# Nanobody substitutions against cyanophage Pam3 gp18

The target is the cyanophage baseplate Pam3 plug gp18 domain-containing protein.

Target sequence: MDYEIPLNFGNQKFNIKLGTTQYKLQLIYRAEQWYLDIFDNAENPLIAGLPMLVGDNLLVQHQHIIKGALYVLNTNEDESQTFSDLSTRIKLFWSDT

Starting nanobody, numbered sequentially along the chain: QLQLVESGGGLVQAGGSMRLSCAASGSIINYYMGWHRQAPGKQRELVAAIIRGFTNYDDSVKGRFTISRDNTKNTVYLQMNSLKVEDTAVYYCARRKSAGTLEYYWGQGTQVTVSS

Folding the sequences together gives this model.
């Protein structure tokens, strides 16, 4: 199952079902970059500080924690990140296939 | 050394359509790919990006341009509809070399000219 993870403007934390499992995702802008934190449904931290970088699966080294893939697309030419880019130029996608 | 070759550019009337192709000499299946453009005297800008089946677009082309790929032909496409004079540029195909770097393979570009 492949889909876009809907994001809002600004720093945020929300519940989402990825595959068959419920998680909490947190997106925080700091040091000129967006970072993703992933918690289980009980607010236990699972993976922290994933940089929202374009390219390969963000979870490539975390398959023992979460089976699946997260991809980022960034339509800034130089892959720069501003606070206002989240949800517009910077998008997040889930794939478990 | 991956080679990327763009084709399909040319002259088109405003409101018209055009499809660009980018043939790769190697696999594109799991690579971040993009179409970039540069108009005279302007900075190069990314207009469409794709990884796997996921796409994103610059606001200036959203709803008019569609990036897609054919993995069996190692080819990426840019379907451009409702073309405007401001879409006039050299269009480049690019493939990211690896995650975590800003290094890309680039094609030589194809000219798109939109006349009013």
């Amino acid at each position: 199952m492949d889909y876009e993870i809907p994001l809002n403007f600004g720093n945020q934390k929300f519940n989402i079902k990825l595959g068959t499992t419920q998680y909490k995702l947190q997106l925080i802008y700091r040091a000129e970059q967006w970072y993703l934190d992933i918690f289980d449904n009980a607010e236990n931290p699972l993976i922290a500080g994933l940089p929202m970088l374009v390219g390969d699966n963000l979870l490539v080294q975390h398959q023992h924690i979460i089976k699946g893939a997260l991809y980022v697309l960034n339509t800034n030419e130089d892959e720069s990140q501003t606070f206002s880019d989240l949800s517009t130029r910077i998008k997040l996608f889930w794939s478990d296939t | 050394q991956l080679q990327l070759v763009e084709s399909g550019g040319g002259l088109v009337q405003a409101g018209g359509s055009m499809r660009l192709s980018c043939a790769a000499s190697g696999s594109i299946i799991n690579y971040y790919m993009g179409w970039h453009r540069q108009a005279p005297g302007k900075q190069r800008e990314l207009v469409a990006a794709i990884i796997r089946g996921f796409t994103n677009y610059d606001d200036s082309v959203k709803g008019r341009f569609t990036i897609s790929r054919d993995n069996t032909k190692n080819t990426v496409y840019l379907q451009m509809n409702s073309l405007k004079v401001e879409d006039t540029a050299v269009y480049y195909c690019a493939r990211r070399k690896s995650a975590g770097t800003l290094e890309y393979y680039w094609g030589q570009g194809t000219q798109v000219t939109v006349s009013s």

All structures and effects on binding described here are computational predictions, not measurements.

## Y32L/T101S

Y32L/T101S appears beneficial to predicted binding. In CDR1, Y32 lies against target V54 and L73 and hydrogen-bonds to the N74 backbone; leucine keeps only V54, which binder R96 stops packing against. Binder position 101 makes no lasting contact either way, so the contacts do not explain the gain. This candidate becomes the incumbent, the design on which further substitutions are made.

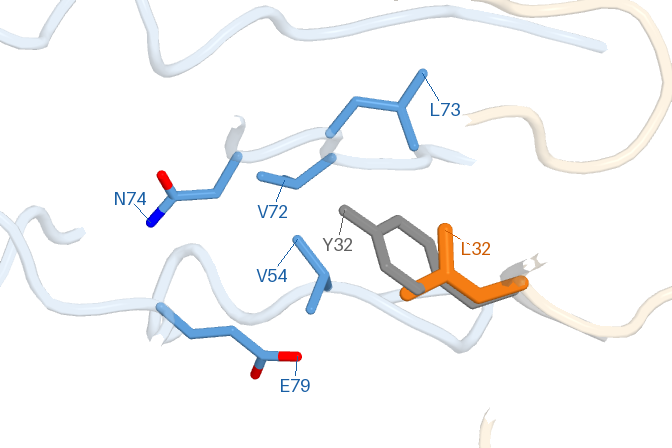
Y32L near target V54, L73 and N74, with the old side chain gray, the new one orange and target residues blue. Throughout, dashed lines are the polar contacts of just the one model drawn; a bond that most other predictions lack is treated as absent in the text.

## R52N/T55P

The R52N/T55P variant shows much poorer predicted binding than the incumbent. In CDR2, R52 rests on target Y71 and hydrogen-bonds to S95 and the T97 backbone, while binder T55 only grazes the surface. The candidate cannot be placed reliably. Asparagine may lack the reach, or proline may distort the loop.

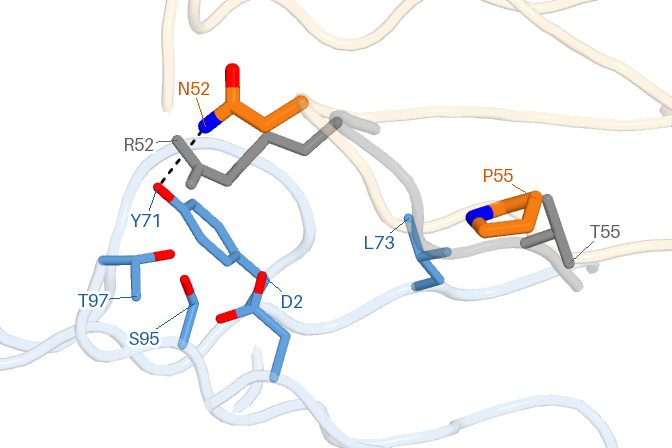
R52N/T55P with target Y71, L73, S95 and T97.

## R96Q/Y104F

The R96Q/Y104F variant's affinity is estimated to be far below the incumbent's. Both original CDR3 residues engage target E79, R96 by a salt bridge and Y104 by a hydrogen bond. Removing the charge and the hydroxyl together plausibly leaves that carboxylate unpartnered, though the new complex is too uncertain to confirm it.

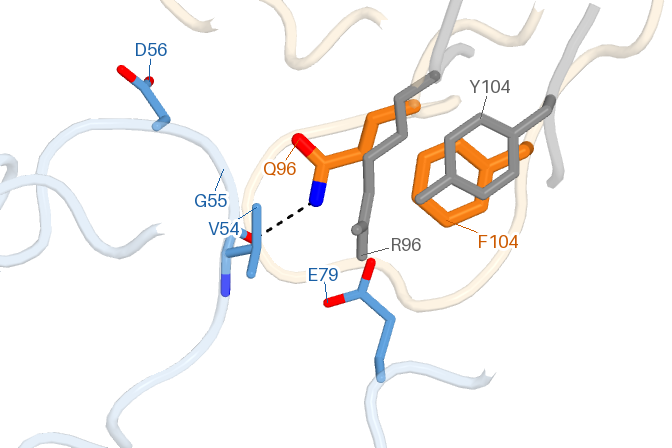
R96Q/Y104F with target V54 and E79.

## N56W/R96D

With N56W/R96D included, the binder is expected to underperform the incumbent badly. Binder N56 fits among target L73, T75 and K91 and hydrogen-bonds to the backbone of T88 and R89. No dependable arrangement emerges for the candidate. Tryptophan may be too bulky there, and aspartate at 96 would face target E79 with a like charge.

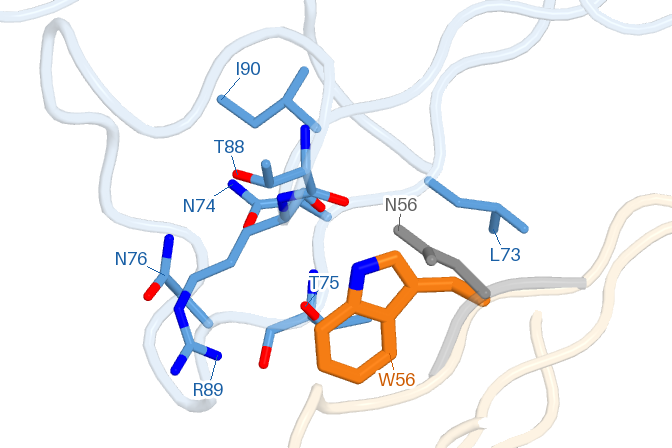
N56W laid onto the incumbent's pose, among target L73, T75, T88 and R89.

## G53S/A99P

G53S/A99P renders the binder more potent at binding the target, as modelled. Binder G53 has no persistent contact, whereas serine hydrogen-bonds to target D2. Proline at 99 sits against target D56 as alanine does, and may stiffen CDR3. Either effect could account for the gain, and both substitutions pass into the new incumbent.

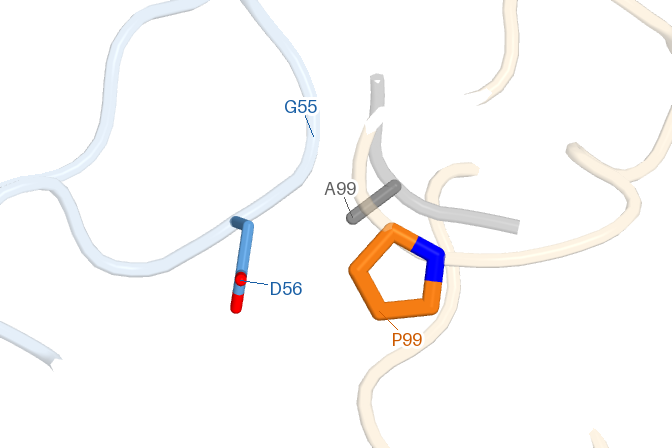
A99P beside target G55 and D56.

## R52M/F54M

What R52M/F54M does to predicted binding is weaken it greatly. Binder M52 still meets target Y71 but cannot make arginine's hydrogen bonds to S95 and T97. Binder M54 keeps target D2, Y71 and F93 but gives up the ring's contacts with Y3 and S95. Elsewhere, binder L32 loses target V54, and a new backbone hydrogen bond from binder S53 to target D2 evidently does not compensate.

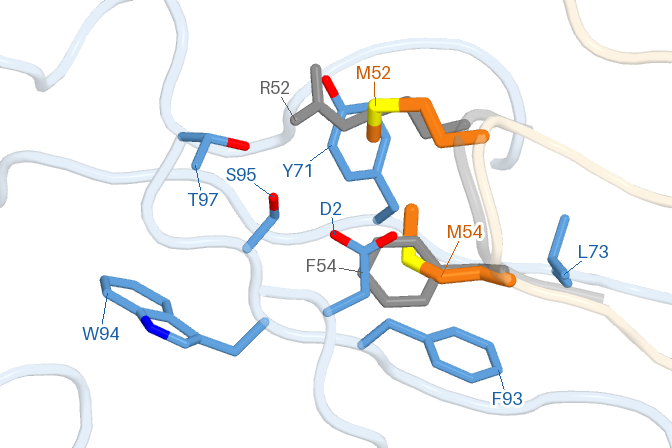
R52M/F54M with target D2, Y71, F93, S95 and T97.

## F54M/N56Q

F54M/N56Q appears highly detrimental to computed binding. Methionine again loses target Y3 and S95. Binder Q56 keeps asparagine's packing, its hydrogen bond moving from the target's R89 backbone to that of T88. Binder R52 and S53 gain polar contacts with target D2, to no avail. The recurrence of F54M suggests that a flexible chain substitutes poorly for the flat ring.

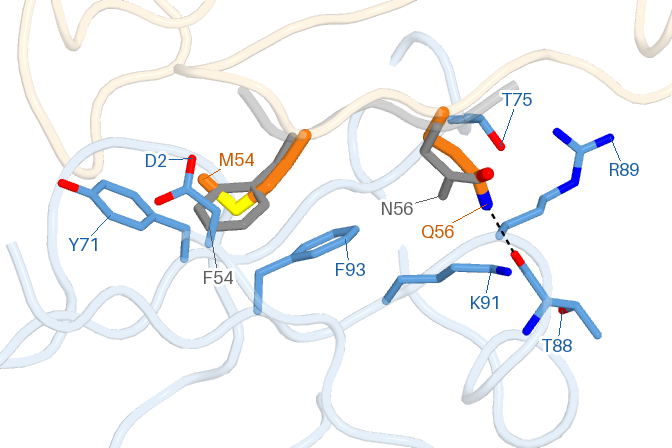
F54M/N56Q with target Y71, T75, T88, R89 and F93.

## D58R/P99G

The D58R/P99G variant shows far poorer binding in the prediction. Binder D58 forms a salt bridge with target R89; arginine forfeits it, merely brushes T75, and may be repelled. Glycine at 99 nearly loses target D56 and probably loosens CDR3. Packing also lapses between binder R44 and target E77, and between binder I51 and target G55.

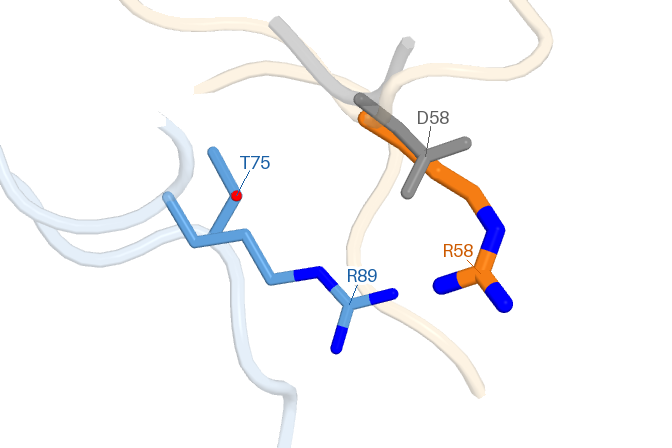
D58R near target T75 and R89.

## A49F/F54L

Affinity of the A49F/F54L variant is estimated to be much lower than the incumbent's. Binder A49 only skims target L73, so a phenyl ring may have no room there, while leucine probably covers less of the target's aromatic patch of Y3, Y71 and F93. Without a trustworthy placement, both remain inferences.

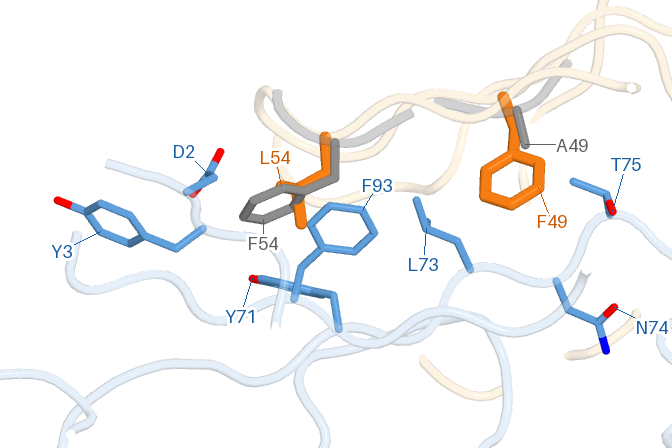
A49F/F54L with target Y3, Y71, L73 and F93.

## I51S/R52I/F54I

Carrying I51S/R52I/F54I, the binder is predicted to fall far short of the incumbent. Binder I51 normally nestles against target G55, Y71 and L73. The candidate finds no convincing position, perhaps because it sheds that hydrophobic side chain, the polar tip of R52 and the ring of F54 all at once.

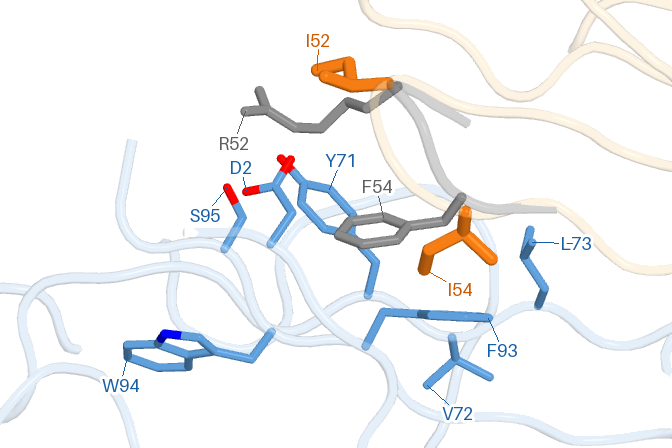
R52I and F54I laid onto the incumbent's pose, with target Y71, L73, F93 and S95.

## F54S/N56Y/R96K

F54S/N56Y/R96K renders the binder far less potent in predicted binding, and its new contacts cannot be read with confidence. Serine presumably leaves the target's aromatic patch uncovered, and tyrosine may crowd the site by target T75 and K91. Lysine keeps the charge but may not reach both target E79 and the V54 backbone, as the incumbent's R96 does.

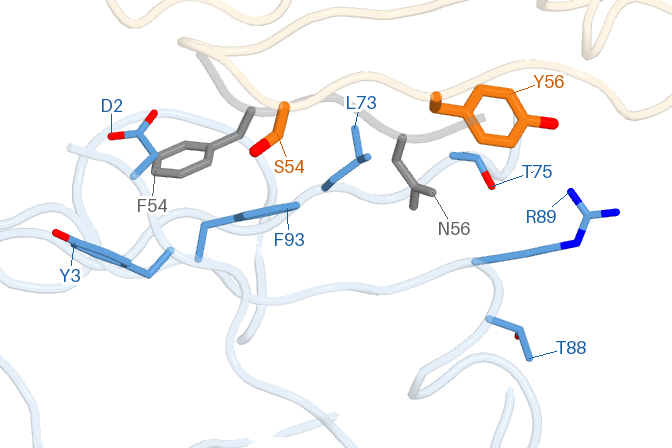
F54S and N56Y with target Y3, T75, R89 and F93.

## L32Y/M33V

The computed effect of L32Y/M33V is to weaken binding sharply. Tyrosine keeps leucine's current contacts with target V54 and G55 and regains L73 and the hydrogen bond to the N74 backbone. Binder R96 picks up target V54, while binder I51 loses target G55. These contacts hardly explain the drop. Binder position 33 has no stable target contact, so valine might act through the nanobody's fold.

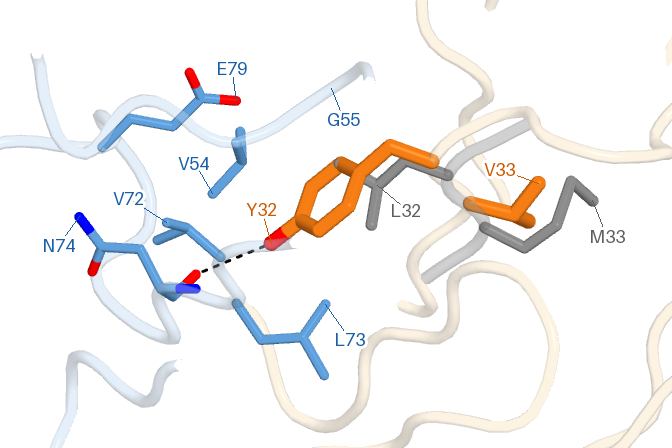
L32Y/M33V with target V54, G55, L73 and N74.

## F54Y/N56E

F54Y/N56E appears severely detrimental to modelled binding, leaving the binder's orientation unresolved. The ring at 54 survives, but its added hydroxyl may not fit. Glutamate at 56 cannot donate a hydrogen bond to a target backbone carbonyl as an amide can. Either substitution could be responsible.

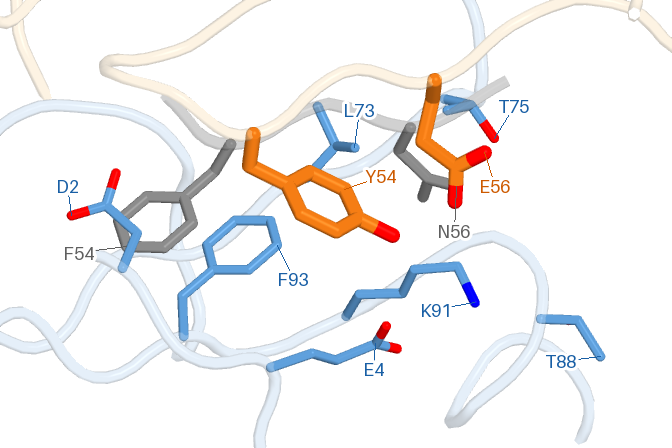
F54Y/N56E with target D2, T75, T88, K91 and F93.

## I51L/P99N

The I51L/P99N variant shows poorer predicted binding. Leucine still touches target G55, Y71 and L73, asparagine still meets target D56, and binder G100 adds a backbone hydrogen bond to that aspartate. The contacts give no reason for the loss; isoleucine's shape or proline's rigidity may matter.

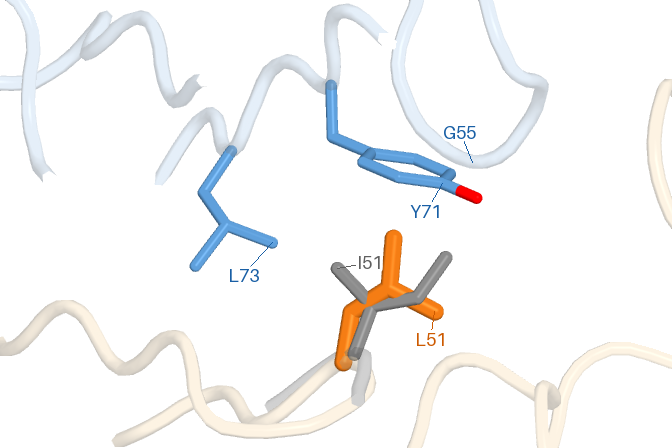
I51L against target G55, Y71 and L73.

## I51L/R96G

The I51L/R96G variant's estimated affinity is lower than the incumbent's. Leucine again preserves the packing partners, but glycine abandons the salt bridge to target E79 and the hydrogen bond to the V54 backbone. The loss is milder than in earlier candidates that replace binder R96, suggesting that losing arginine does not alone explain those collapses.

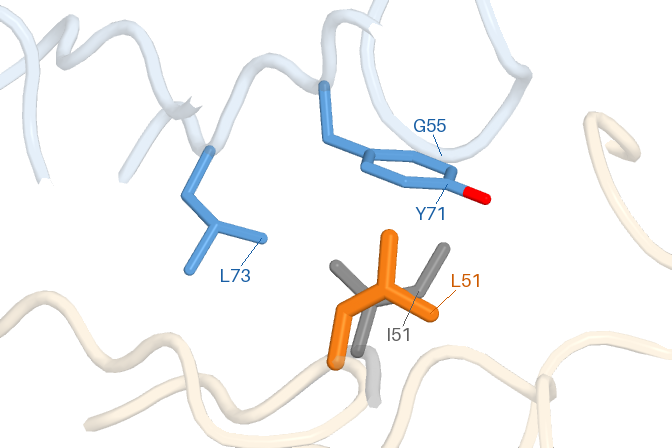
I51L in this candidate, with target G55, Y71 and L73.

## R52F/F54I/L102N

As long as R52F/F54I/L102N is included, the binder is expected to trail the incumbent by a wide margin. No credible complex forms in the model. Binder L102 makes only glancing contact with target E79, so the likelier causes lie in CDR2, where phenylalanine cannot hydrogen-bond to target S95 and T97 and isoleucine offers no aromatic face.

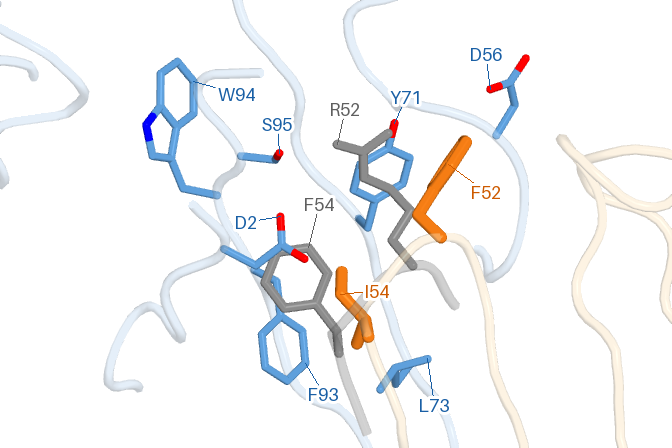
R52F and F54I with target D2, Y71, F93 and S95.

## R52N/F54H

R52N/F54H leaves the binder much less potent at binding, by prediction, with its placement in doubt. Histidine is a ring, but a smaller, more polar one that may suit target Y3, Y71 and F93 poorly. Asparagine is probably too short to reproduce arginine's hydrogen bonds.

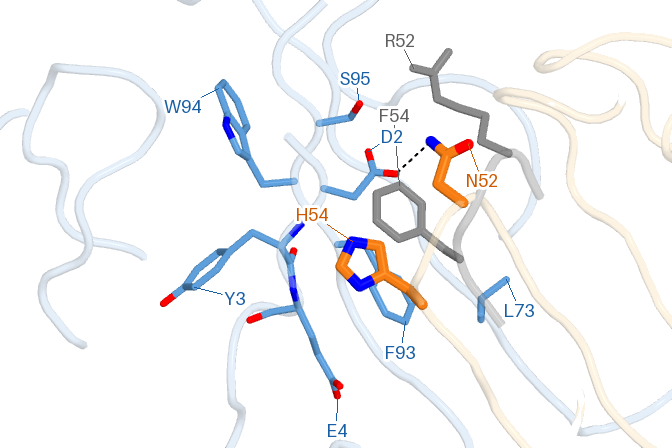
R52N/F54H with target D2, Y3, F93 and S95.

## N30G/N56Q/L102R

What N30G/N56Q/L102R does to predicted binding is strengthen it. Binder Q56 stays against target L73, T75 and K91, hydrogen-bonding to the backbone of T88 instead of R89. Binder R102 lightly touches target L53, D78 and E79, where its charge may complement the acidic loop. Binder position 30 has no settled contact before or after, and binder R96 loses its hydrogen bond to target V54.

No substitution can take sole credit, and all are kept. That glutamine is tolerated here points to methionine as the likely problem in F54M/N56Q.

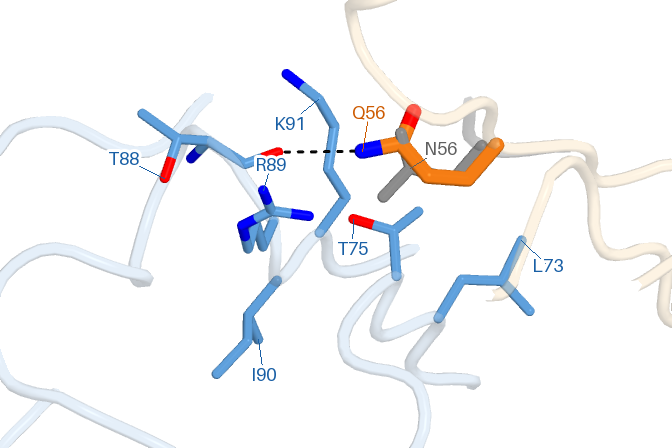
N56Q among target L73, T75, T88, R89 and K91.

## Y32L/T101S with G53S/A99P and N30G/N56Q/L102R

The best design overall combines these substitutions. It is predicted to bind far better than the starting nanobody, with a confidently modelled interface.

Final sequence: QLQLVESGGGLVQAGGSMRLSCAASGSIIGYLMGWHRQAPGKQRELVAAIIRSFTQYDDSVKGRFTISRDNTKNTVYLQMNSLKVEDTAVYYCARRKSPGSREYYWGQGTQVTVSS

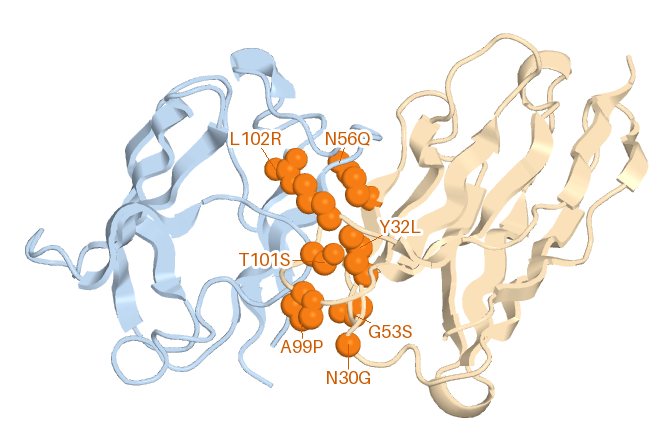
The final complex, with the target pale blue, the binder pale orange and side chains that differ from the start as orange spheres.

The predictions favor an interface centered on the binder's CDR2. They prefer hydrophobic I51 against target G55, Y71 and L73, long polar R52 reaching target S95 and T97, and aromatic F54 on target Y3, Y71 and F93. Every candidate replacing R52 or F54 fares far worse, although none changes either alone. Alongside these, the favored design has a small hydroxyl at 53 for target D2, an amide at 56 for the target backbone around T88 and R89, and an acid at 58 for target R89.

The target's acidic loop appears to want positive charges and hydrogen-bond donors: binder H36 and R44 for target E77, binder R96 and Y104 for target E79, and perhaps R102 nearby. The framework contacts, including binder L46 on target T75, go untested. Leucine at 32 over target V54 and G55 and proline at 99 against target D56 both accompany predicted gains.

The predictions argue against losing the phenyl ring at 54, shortening 52, placing an aromatic or acidic residue at 56, and reversing the charge at 58 or 96. Nor do they reliably reward extra contacts, since designs with tyrosine at 32 touch more of the target there yet fare worse.